# Fitting a nanobody to ribosomal protein uS17

How do you cover a greasy patch without stranding the charges around it? That is the problem posed by this site on uS17, a protein of the bacterial small ribosomal subunit. Valines and isoleucines lie among arginines, a lysine and acidic residues, and any polar group that a binder cuts off from water needs a new partner.

Target sequence: MERKSRKVRTGRVVSDKMDKTVVVAVDTLVKHPLYGRTVRRTRKFMAHDEDNQCRIGDKVKIAETRPLSRHKRWRVAEVLERSQI

Starting nanobody: EVQLVESGGRLVRTGGSLRLSCAASGRSISDSIVGWFRQAPGKEREVVAAILVSTGFSWHADFVKGRFTISRDNAKNTVYLQMNSLKPEDTAVYYCAAILFGSSGTNKVYWGQGTQVTVSS

The two are predicted to dock like this:
Amino acid sequence: MERKSRKVRTGRVVSDKMDKTVVVAVDTLVKHPLYGRTVRRTRKFMAHDEDNQCRIGDKVKIAETRPLSRHKRWRVAEVLERSQI
Amino acid sequence: EVQLVESGGRLVRTGGSLRLSCAASGRSISDSIVGWFRQAPGKEREVVAAILVSTGFSWHADFVKGRFTISRDNAKNTVYLQMNSLKPEDTAVYYCAAILFGSSGTNKVYWGQGTQVTVSS
Repeated sequence: MERKSRKVRTGRVVSDKMDKTVVVAVDTLVKHPLYGRTVRRTRKFMAHDEDNQCRIGDKVKIAETRPLSRHKRWRVAEVLERSQI
Repeated sequence: EVQLVESGGRLVRTGGSLRLSCAASGRSISDSIVGWFRQAPGKEREVVAAILVSTGFSWHADFVKGRFTISRDNAKNTVYLQMNSLKPEDTAVYYCAAILFGSSGTNKVYWGQGTQVTVSS
């Protein structure tokens, strides 16, 4: 039974070539505090890619990993869509 | 549908500089990742650099860091590759590719025709 929530994000792989590590760009839409308009904010996450399977442009789900680090960490949980590079 | 046309490839001497252009038409590439790739004869195509066009976040392969810079001009729907300190091993056909995040739910990759870069000793 799952007792704690695990954060997940969906984004696009924007780097290649760190051993078992990729950079994933995640866009969020946030409300502008003064004008109420929606603006796009992009955050970058380093995610563990155990099999070195990700390529630039892949759409991936990343999940927060807790048990392995003093720091909040992410891992590639699923490749949702391959880029056709 | 988008069309990509590379330009700027030519013969240069070792240590020279070039700027490649990847001009897009048909639709905006502002919601894409654009990459520069190169392929030398008898070798596999390799990624050189990539840019998230909406934000300008860029990444460069280690073998070109400090020498090449990817950039974009969204008003011109164009991505560039500034290549400095060129070496003979940089000789290749250079391609740009746009990975569009389509509203139809599929990633599509559009390739340019390539532009030849030749670096002589």

Structures and binding changes alike are computed from predicted interfaces, not measured. A script chooses the edits, and each mutant is compared with the working design, the best one so far. Numbering runs sequentially along each chain, without an antibody scheme. Edits are always to the nanobody, whose binding loops are CDR1, CDR2 and CDR3.

## CDR2 and CDR3 across the target's strands

Problem: L52 grazes target A25 and T42, G105 grazes target E81, and S58 has no steady partner. What do L52I, S58A and G105P do?

Solution: Predicted binding is sharply reduced. The mutant cannot be placed reliably on the target, so no new contacts explain the loss.

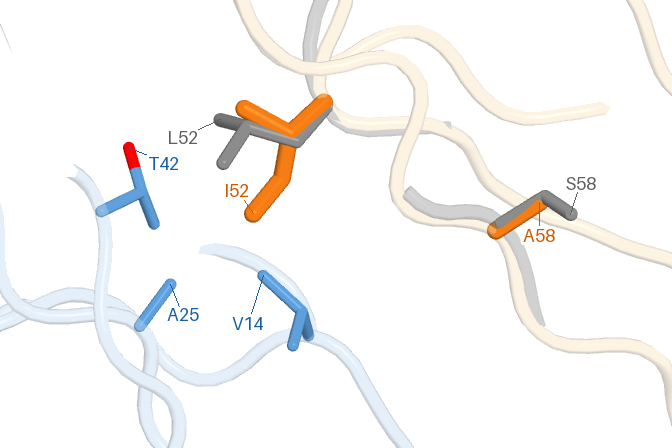
L52I and S58A overlaid on the earlier pose near target V14, A25 and T42, with old side chains gray, new ones orange and target residues blue. Only one of the repeated predictions is pictured each time, with dashes for its possible hydrogen bonds; the discussion ignores those that don't recur across predictions.

Problem: F57 rests against target V14, V23 and K44, T106 brushes target E81, and S103 makes no lasting contact. How do F57V, S103G and T106I fare?

Solution: The modelled interaction gets weaker, and the pose is uncertain. Losing the ring may leave a gap that its present neighbours cannot fill.

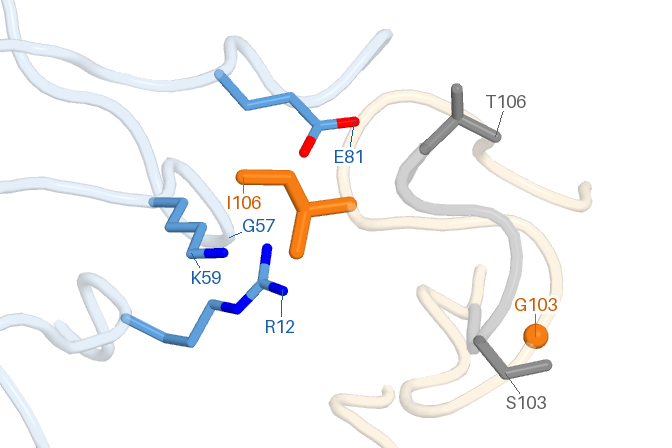
T106I and S103G overlaid on the earlier pose near target R12 and E81.

Problem: N107 hydrogen-bonds to target R12, G57 and E81. F101 meets target R12, V109 meets target Q84, and S54 has no regular partner. What follows from S54T, F101Y, N107D and V109T?

Solution: Predicted binding falls steeply, with no dependable pose. Aspartate might be repelled by target E81, though that edit is not tested alone.

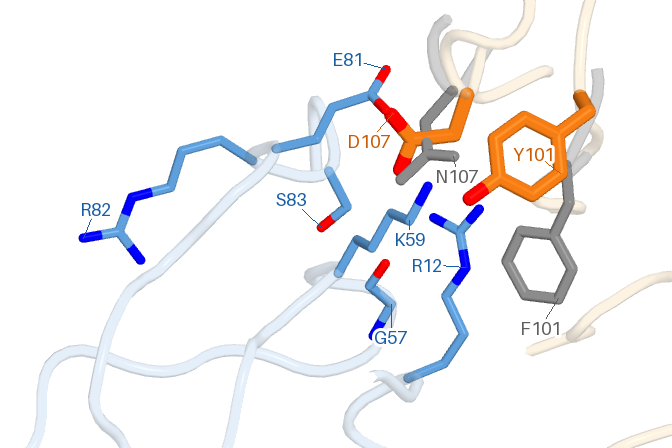
F101Y and N107D overlaid on the earlier pose near target R12, G57 and E81.

Problem: T55 only skims target T42, as G105 does target E81. What about T55S with G105P?

Solution: The modelled interaction becomes much weaker and its geometry unclear. Such faint original contacts do not explain the drop.

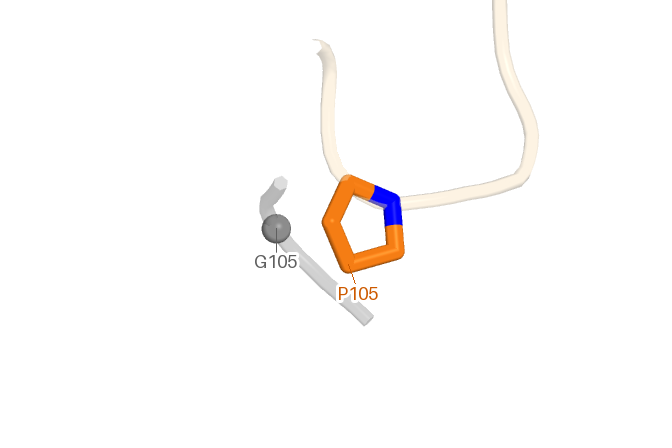
G105P, with no target residue close enough to draw.

## CDR3 and the target's tail

Problem: I99 nestles against target I56, G57 and I85, while S103 lacks a partner and T106 grazes target E81. What happens with I99V, S103G and T106I?

Solution: Predicted binding is greatly reduced. Without a trustworthy pose, the shorter side chain at 99 cannot be separated from the other loop changes.

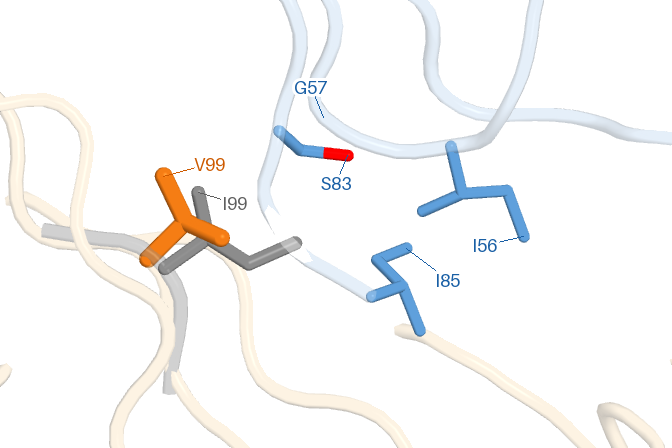
I99V overlaid on the earlier pose near target I56, G57 and I85.

Problem: I99 and V109 touch the target's tail at I85 and Q84, while T55 and G105 brush target T42 and E81. How do T55S, I99T, G105P and V109S compare?

Solution: The modelled interaction weakens, and no clear arrangement emerges. A hydroxyl at 99 may be poorly suited to lying between target isoleucines.

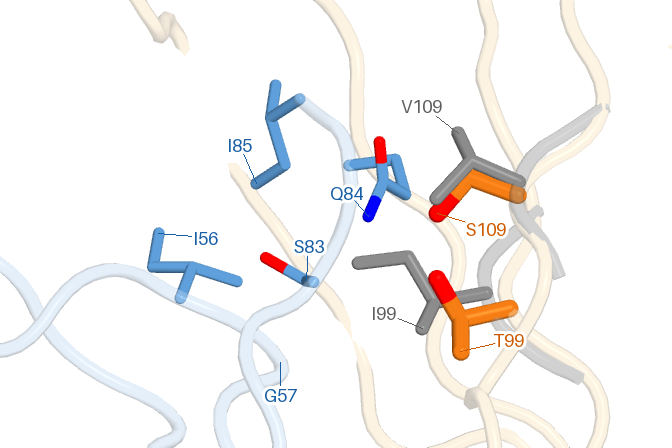
I99T and V109S overlaid on the earlier pose near target I56, Q84 and I85.

Problem: Starting from those same contacts at T55, I99 and V109, and an unengaged S54, what do S54T, T55S, I99V and V109T bring?

Solution: A large reduction in predicted binding follows. The placement is unreliable, and the cause stays open.

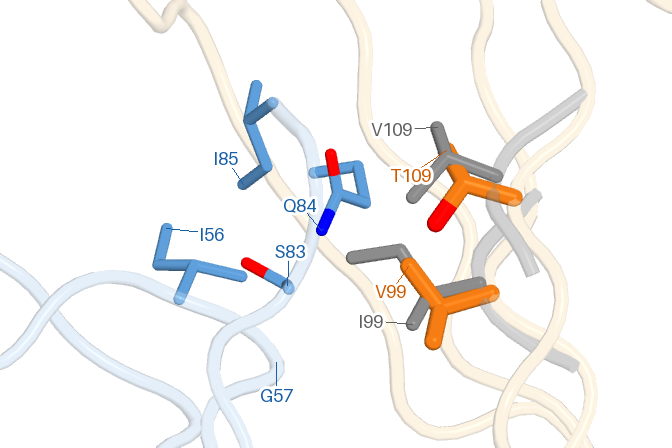
I99V and V109T overlaid on the earlier pose near target I56, Q84 and I85.

## CDR1 and CDR2 around target V14

Problem: D31 and T55 lightly touch target R40 and T42. F57 covers target V14, V23 and K44, and F101 lies against target R12. What comes of D31G, T55F, F57Y and F101M?

Solution: The modelled interaction is far weaker, with no settled pose. Extra aromatic bulk may crowd CDR2.

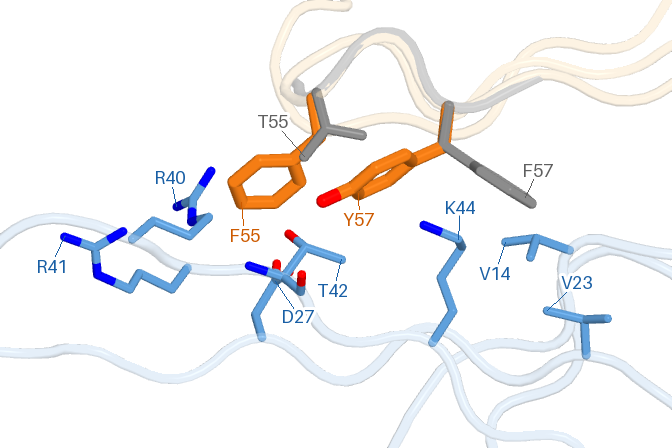
F57Y and T55F overlaid on the earlier pose near target V14, V23, T42 and K44.

Problem: W59 lies over target S15, D16 and I56 and hydrogen-bonds to the backbone of that aspartate. L52 skims target A25 and T42, and S54 has no steady contact. What do L52Y, S54D and W59T change?

Solution: Predicted binding drops heavily, leaving the pose in doubt. Threonine probably cannot replace tryptophan's broad surface, although the other edits may contribute.

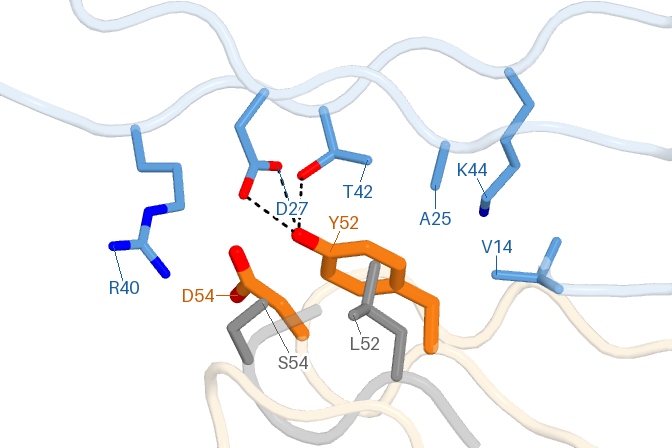
L52Y and S54D near target A25, R40 and T42.

Problem: I33 leans on target V14, T55 grazes target T42, and S58 is unengaged. How about I33L, T55S and S58A?

Solution: Predicted binding is reduced, and there are no reliable contacts to say why. The starting nanobody remains the working design.

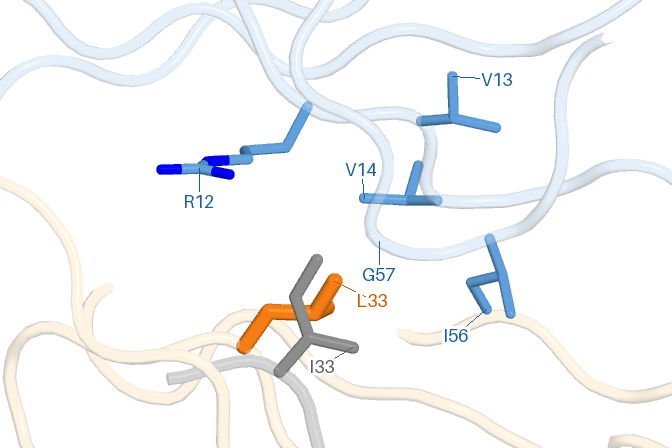
I33L near target V14 and I56.

## CDR3 from target R12 to I85

Problem: I99 contacts target I56, G57 and I85, and V109 contacts target Q84. What happens with I99V and V109A?

Solution: Predicted binding is improved, and both edits enter the working design. V99 and A109 both rest on target I85. Binder I33 reaches target I56 as binder A50 lets go of it, and new hydrogen bonds join binder N107 to target E81 and the binder's T106 backbone to target Q84.

Smaller nonpolar side chains may let the tail settle against CDR3. Since I99V also appears in mutants with reduced predicted binding, the credit belongs to the pair.

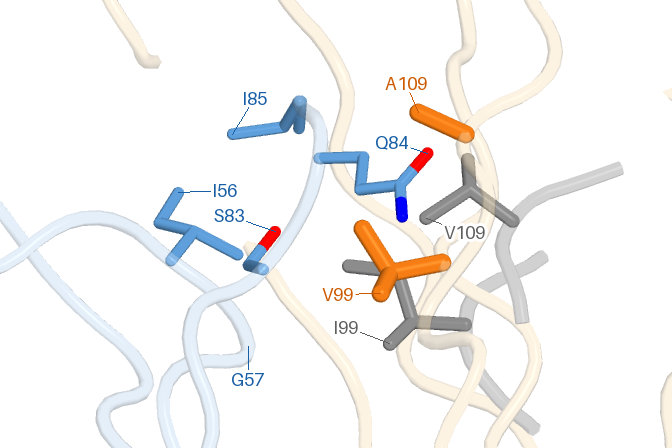
I99V and V109A near target I56, Q84 and I85.

Problem: F57 now spans target V14, A25, T42 and K44, with F101 on target R12 and A109 on target I85. What do F57R, F101W and A109S do?

Solution: The modelled interaction gets much weaker, with no convincing placement. Arginine near target K44 could bring like charges together, and serine may suit target I85 less than alanine does.

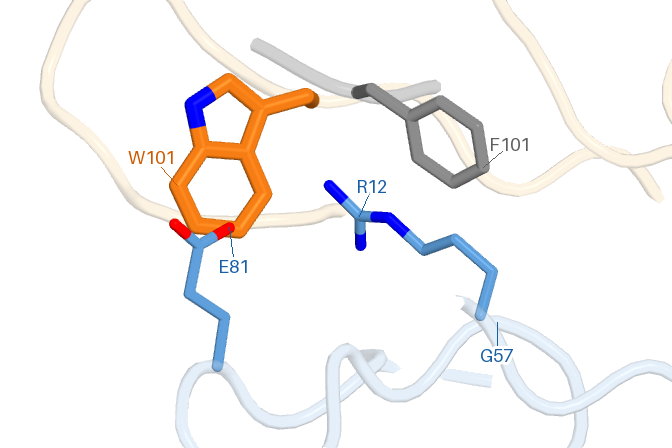
F101W overlaid on the earlier pose near target R12, G57 and E81.

Problem: N107 hydrogen-bonds to target R12 and E81 and pairs backbones with target Q84. S54 now hydrogen-bonds to target R40, L52 brushes target A25, and F101 meets target R12. How do L52I, S54I, F101M and N107P fare?

Solution: Predicted binding is severely reduced, and the pose is unresolved. Lost hydrogen bonds are a plausible cause, since isoleucine has no hydroxyl and proline has neither a side-chain amide nor a backbone NH.

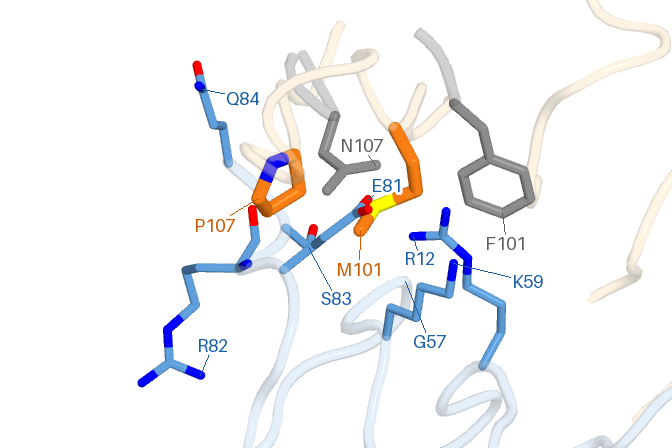
N107P and F101M overlaid on the earlier pose near target R12, E81 and Q84.

Problem: T55 skims target R40 and T42, while N107 links target R12, E81 and Q84. What about T55H with N107Y?

Solution: The modelled interaction weakens greatly, without a credible pose. Tyrosine is probably too long to reproduce asparagine's bonds, though histidine may share the blame.

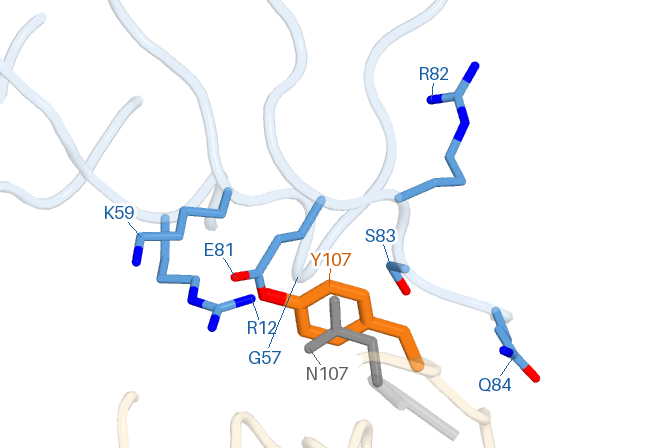
N107Y overlaid on the earlier pose near target R12, E81 and Q84.

## The CDR2 face and the CDR3 tip

Problem: I33 touches target V14 and I56, L52 grazes target A25, and F57 covers target V14, A25, T42 and K44. The T106 backbone hydrogen-bonds to target Q84. What follows from I33L, L52I, F57V and T106I?

Solution: The modelled interaction gets stronger, and all four edits are carried forward. L33 keeps both partners, I52 sits against target V14 and A25, and V57 retains target T42 and K44. Binder T55 settles onto target T42 and the binder's S58 backbone bonds to target K44, while I106 merely brushes target Q84.

I52 seems to take over the surface that the ring vacates. Each of these edits appears earlier in a losing mutant, which suggests that their value depends on their neighbours.

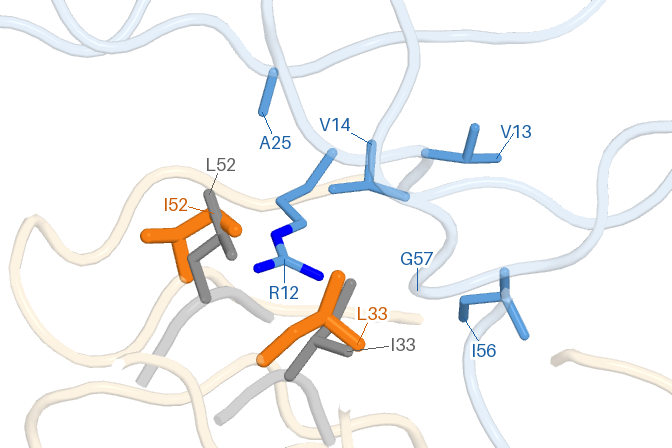
I33L and L52I near target V14, A25 and I56.

Problem: T55 now presses on target R40 and T42, hydrogen-bonding to the latter. S103 has no steady partner, and G105 skims target E81. What do T55S, S103G and G105P bring?

Solution: Predicted binding improves, making this the working design. S55 keeps only the packing against target T42, neither G103 nor P105 steadily touches the target, and binder F37 loses a contact with target I56.

These contacts do not explain the gain. Moving a flexible glycine and adding a rigid proline may reshape CDR3, but context evidently matters: T55S with G105P greatly reduces predicted binding in the starting nanobody.

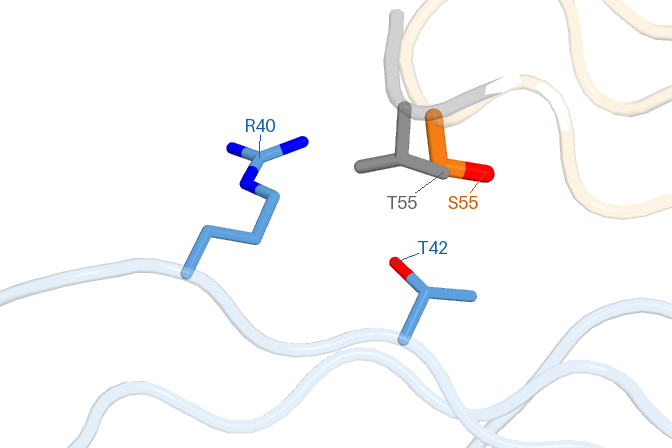
T55S near target R40 and T42.

Problem: I52 sits on target V14 and A25, the S58 backbone bonds to target K44, and K108 grazes target Q84. How do I52L, S58A and K108L compare?

Solution: Predicted binding is much reduced, and the mutant's position is uncertain. Leucine's different branching may fit poorly now that binder residue 57 is small. Alanine retains the backbone groups, so S58A need not directly remove that bond.

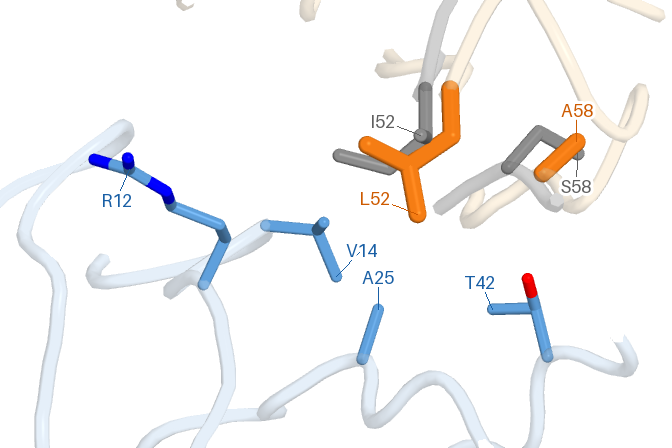
I52L and S58A near target V14, A25 and T42.

Problem: W59 covers target V14, S15 and V23, I106 brushes target E81 and Q84, and N107 bonds to target R12, E81 and Q84. What happens with W59F, I106Y and N107Q?

Solution: The modelled interaction gets far weaker, so the working design stands. F59 keeps its predecessor's partners and adds target M18, binder F37 and V47 gain target I56, and binder S55 bonds to target T42. Yet Y106 only grazes target R82, and Q107 only grazes target Q84. The lost hydrogen bonds at 107 probably outweigh the added contacts, as glutamine carries the same amide one carbon farther out.

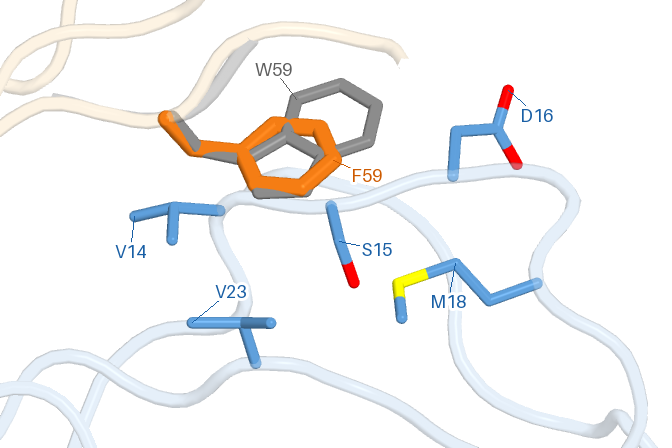
W59F near target V14, S15, M18 and V23.

## The whole interface

The best design carries I33L, L52I, T55S, F57V, I99V, S103G, G105P, T106I and V109A. Its predicted binding is greatly improved over the start, and its interface is modelled with confidence.

Final sequence: EVQLVESGGRLVRTGGSLRLSCAASGRSISDSLVGWFRQAPGKEREVVAAIIVSSGVSWHADFVKGRFTISRDNAKNTVYLQMNSLKPEDTAVYYCAAVLFGGSPINKAYWGQGTQVTVSS

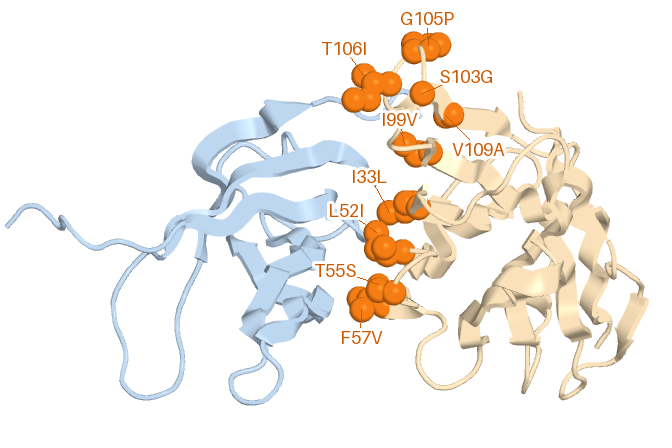
The final complex, with the target pale blue, the binder pale orange and side chains that differ from the start as orange spheres.

Around target V14, V23, A25 and I56, the predictions favor nonpolar side chains that fit together: binder L33, I52 and a broad aromatic at 59. Beside them, compact binder S55 and V57 cover target T42, while V57 and the S58 backbone engage target K44. At target I85, the preference is for small nonpolar binder V99 and A109, flanked by the framework rings F37 and W111.

At the charged edge, the predictions favor binder F101 against target R12 and binder N107 bridging target R12 and E81, where a short amide can both accept and donate hydrogen bonds. Every mutant replacing either residue has much weaker predicted binding, though always alongside other edits. With the same caution, the predictions argue against bulky rings at binder position 55, arginine at 57, threonine at 59 and hydroxyls at 99 or 109. They also favor judging edits in combination, because a side chain that accompanies a loss in one setting can belong to a gain in another.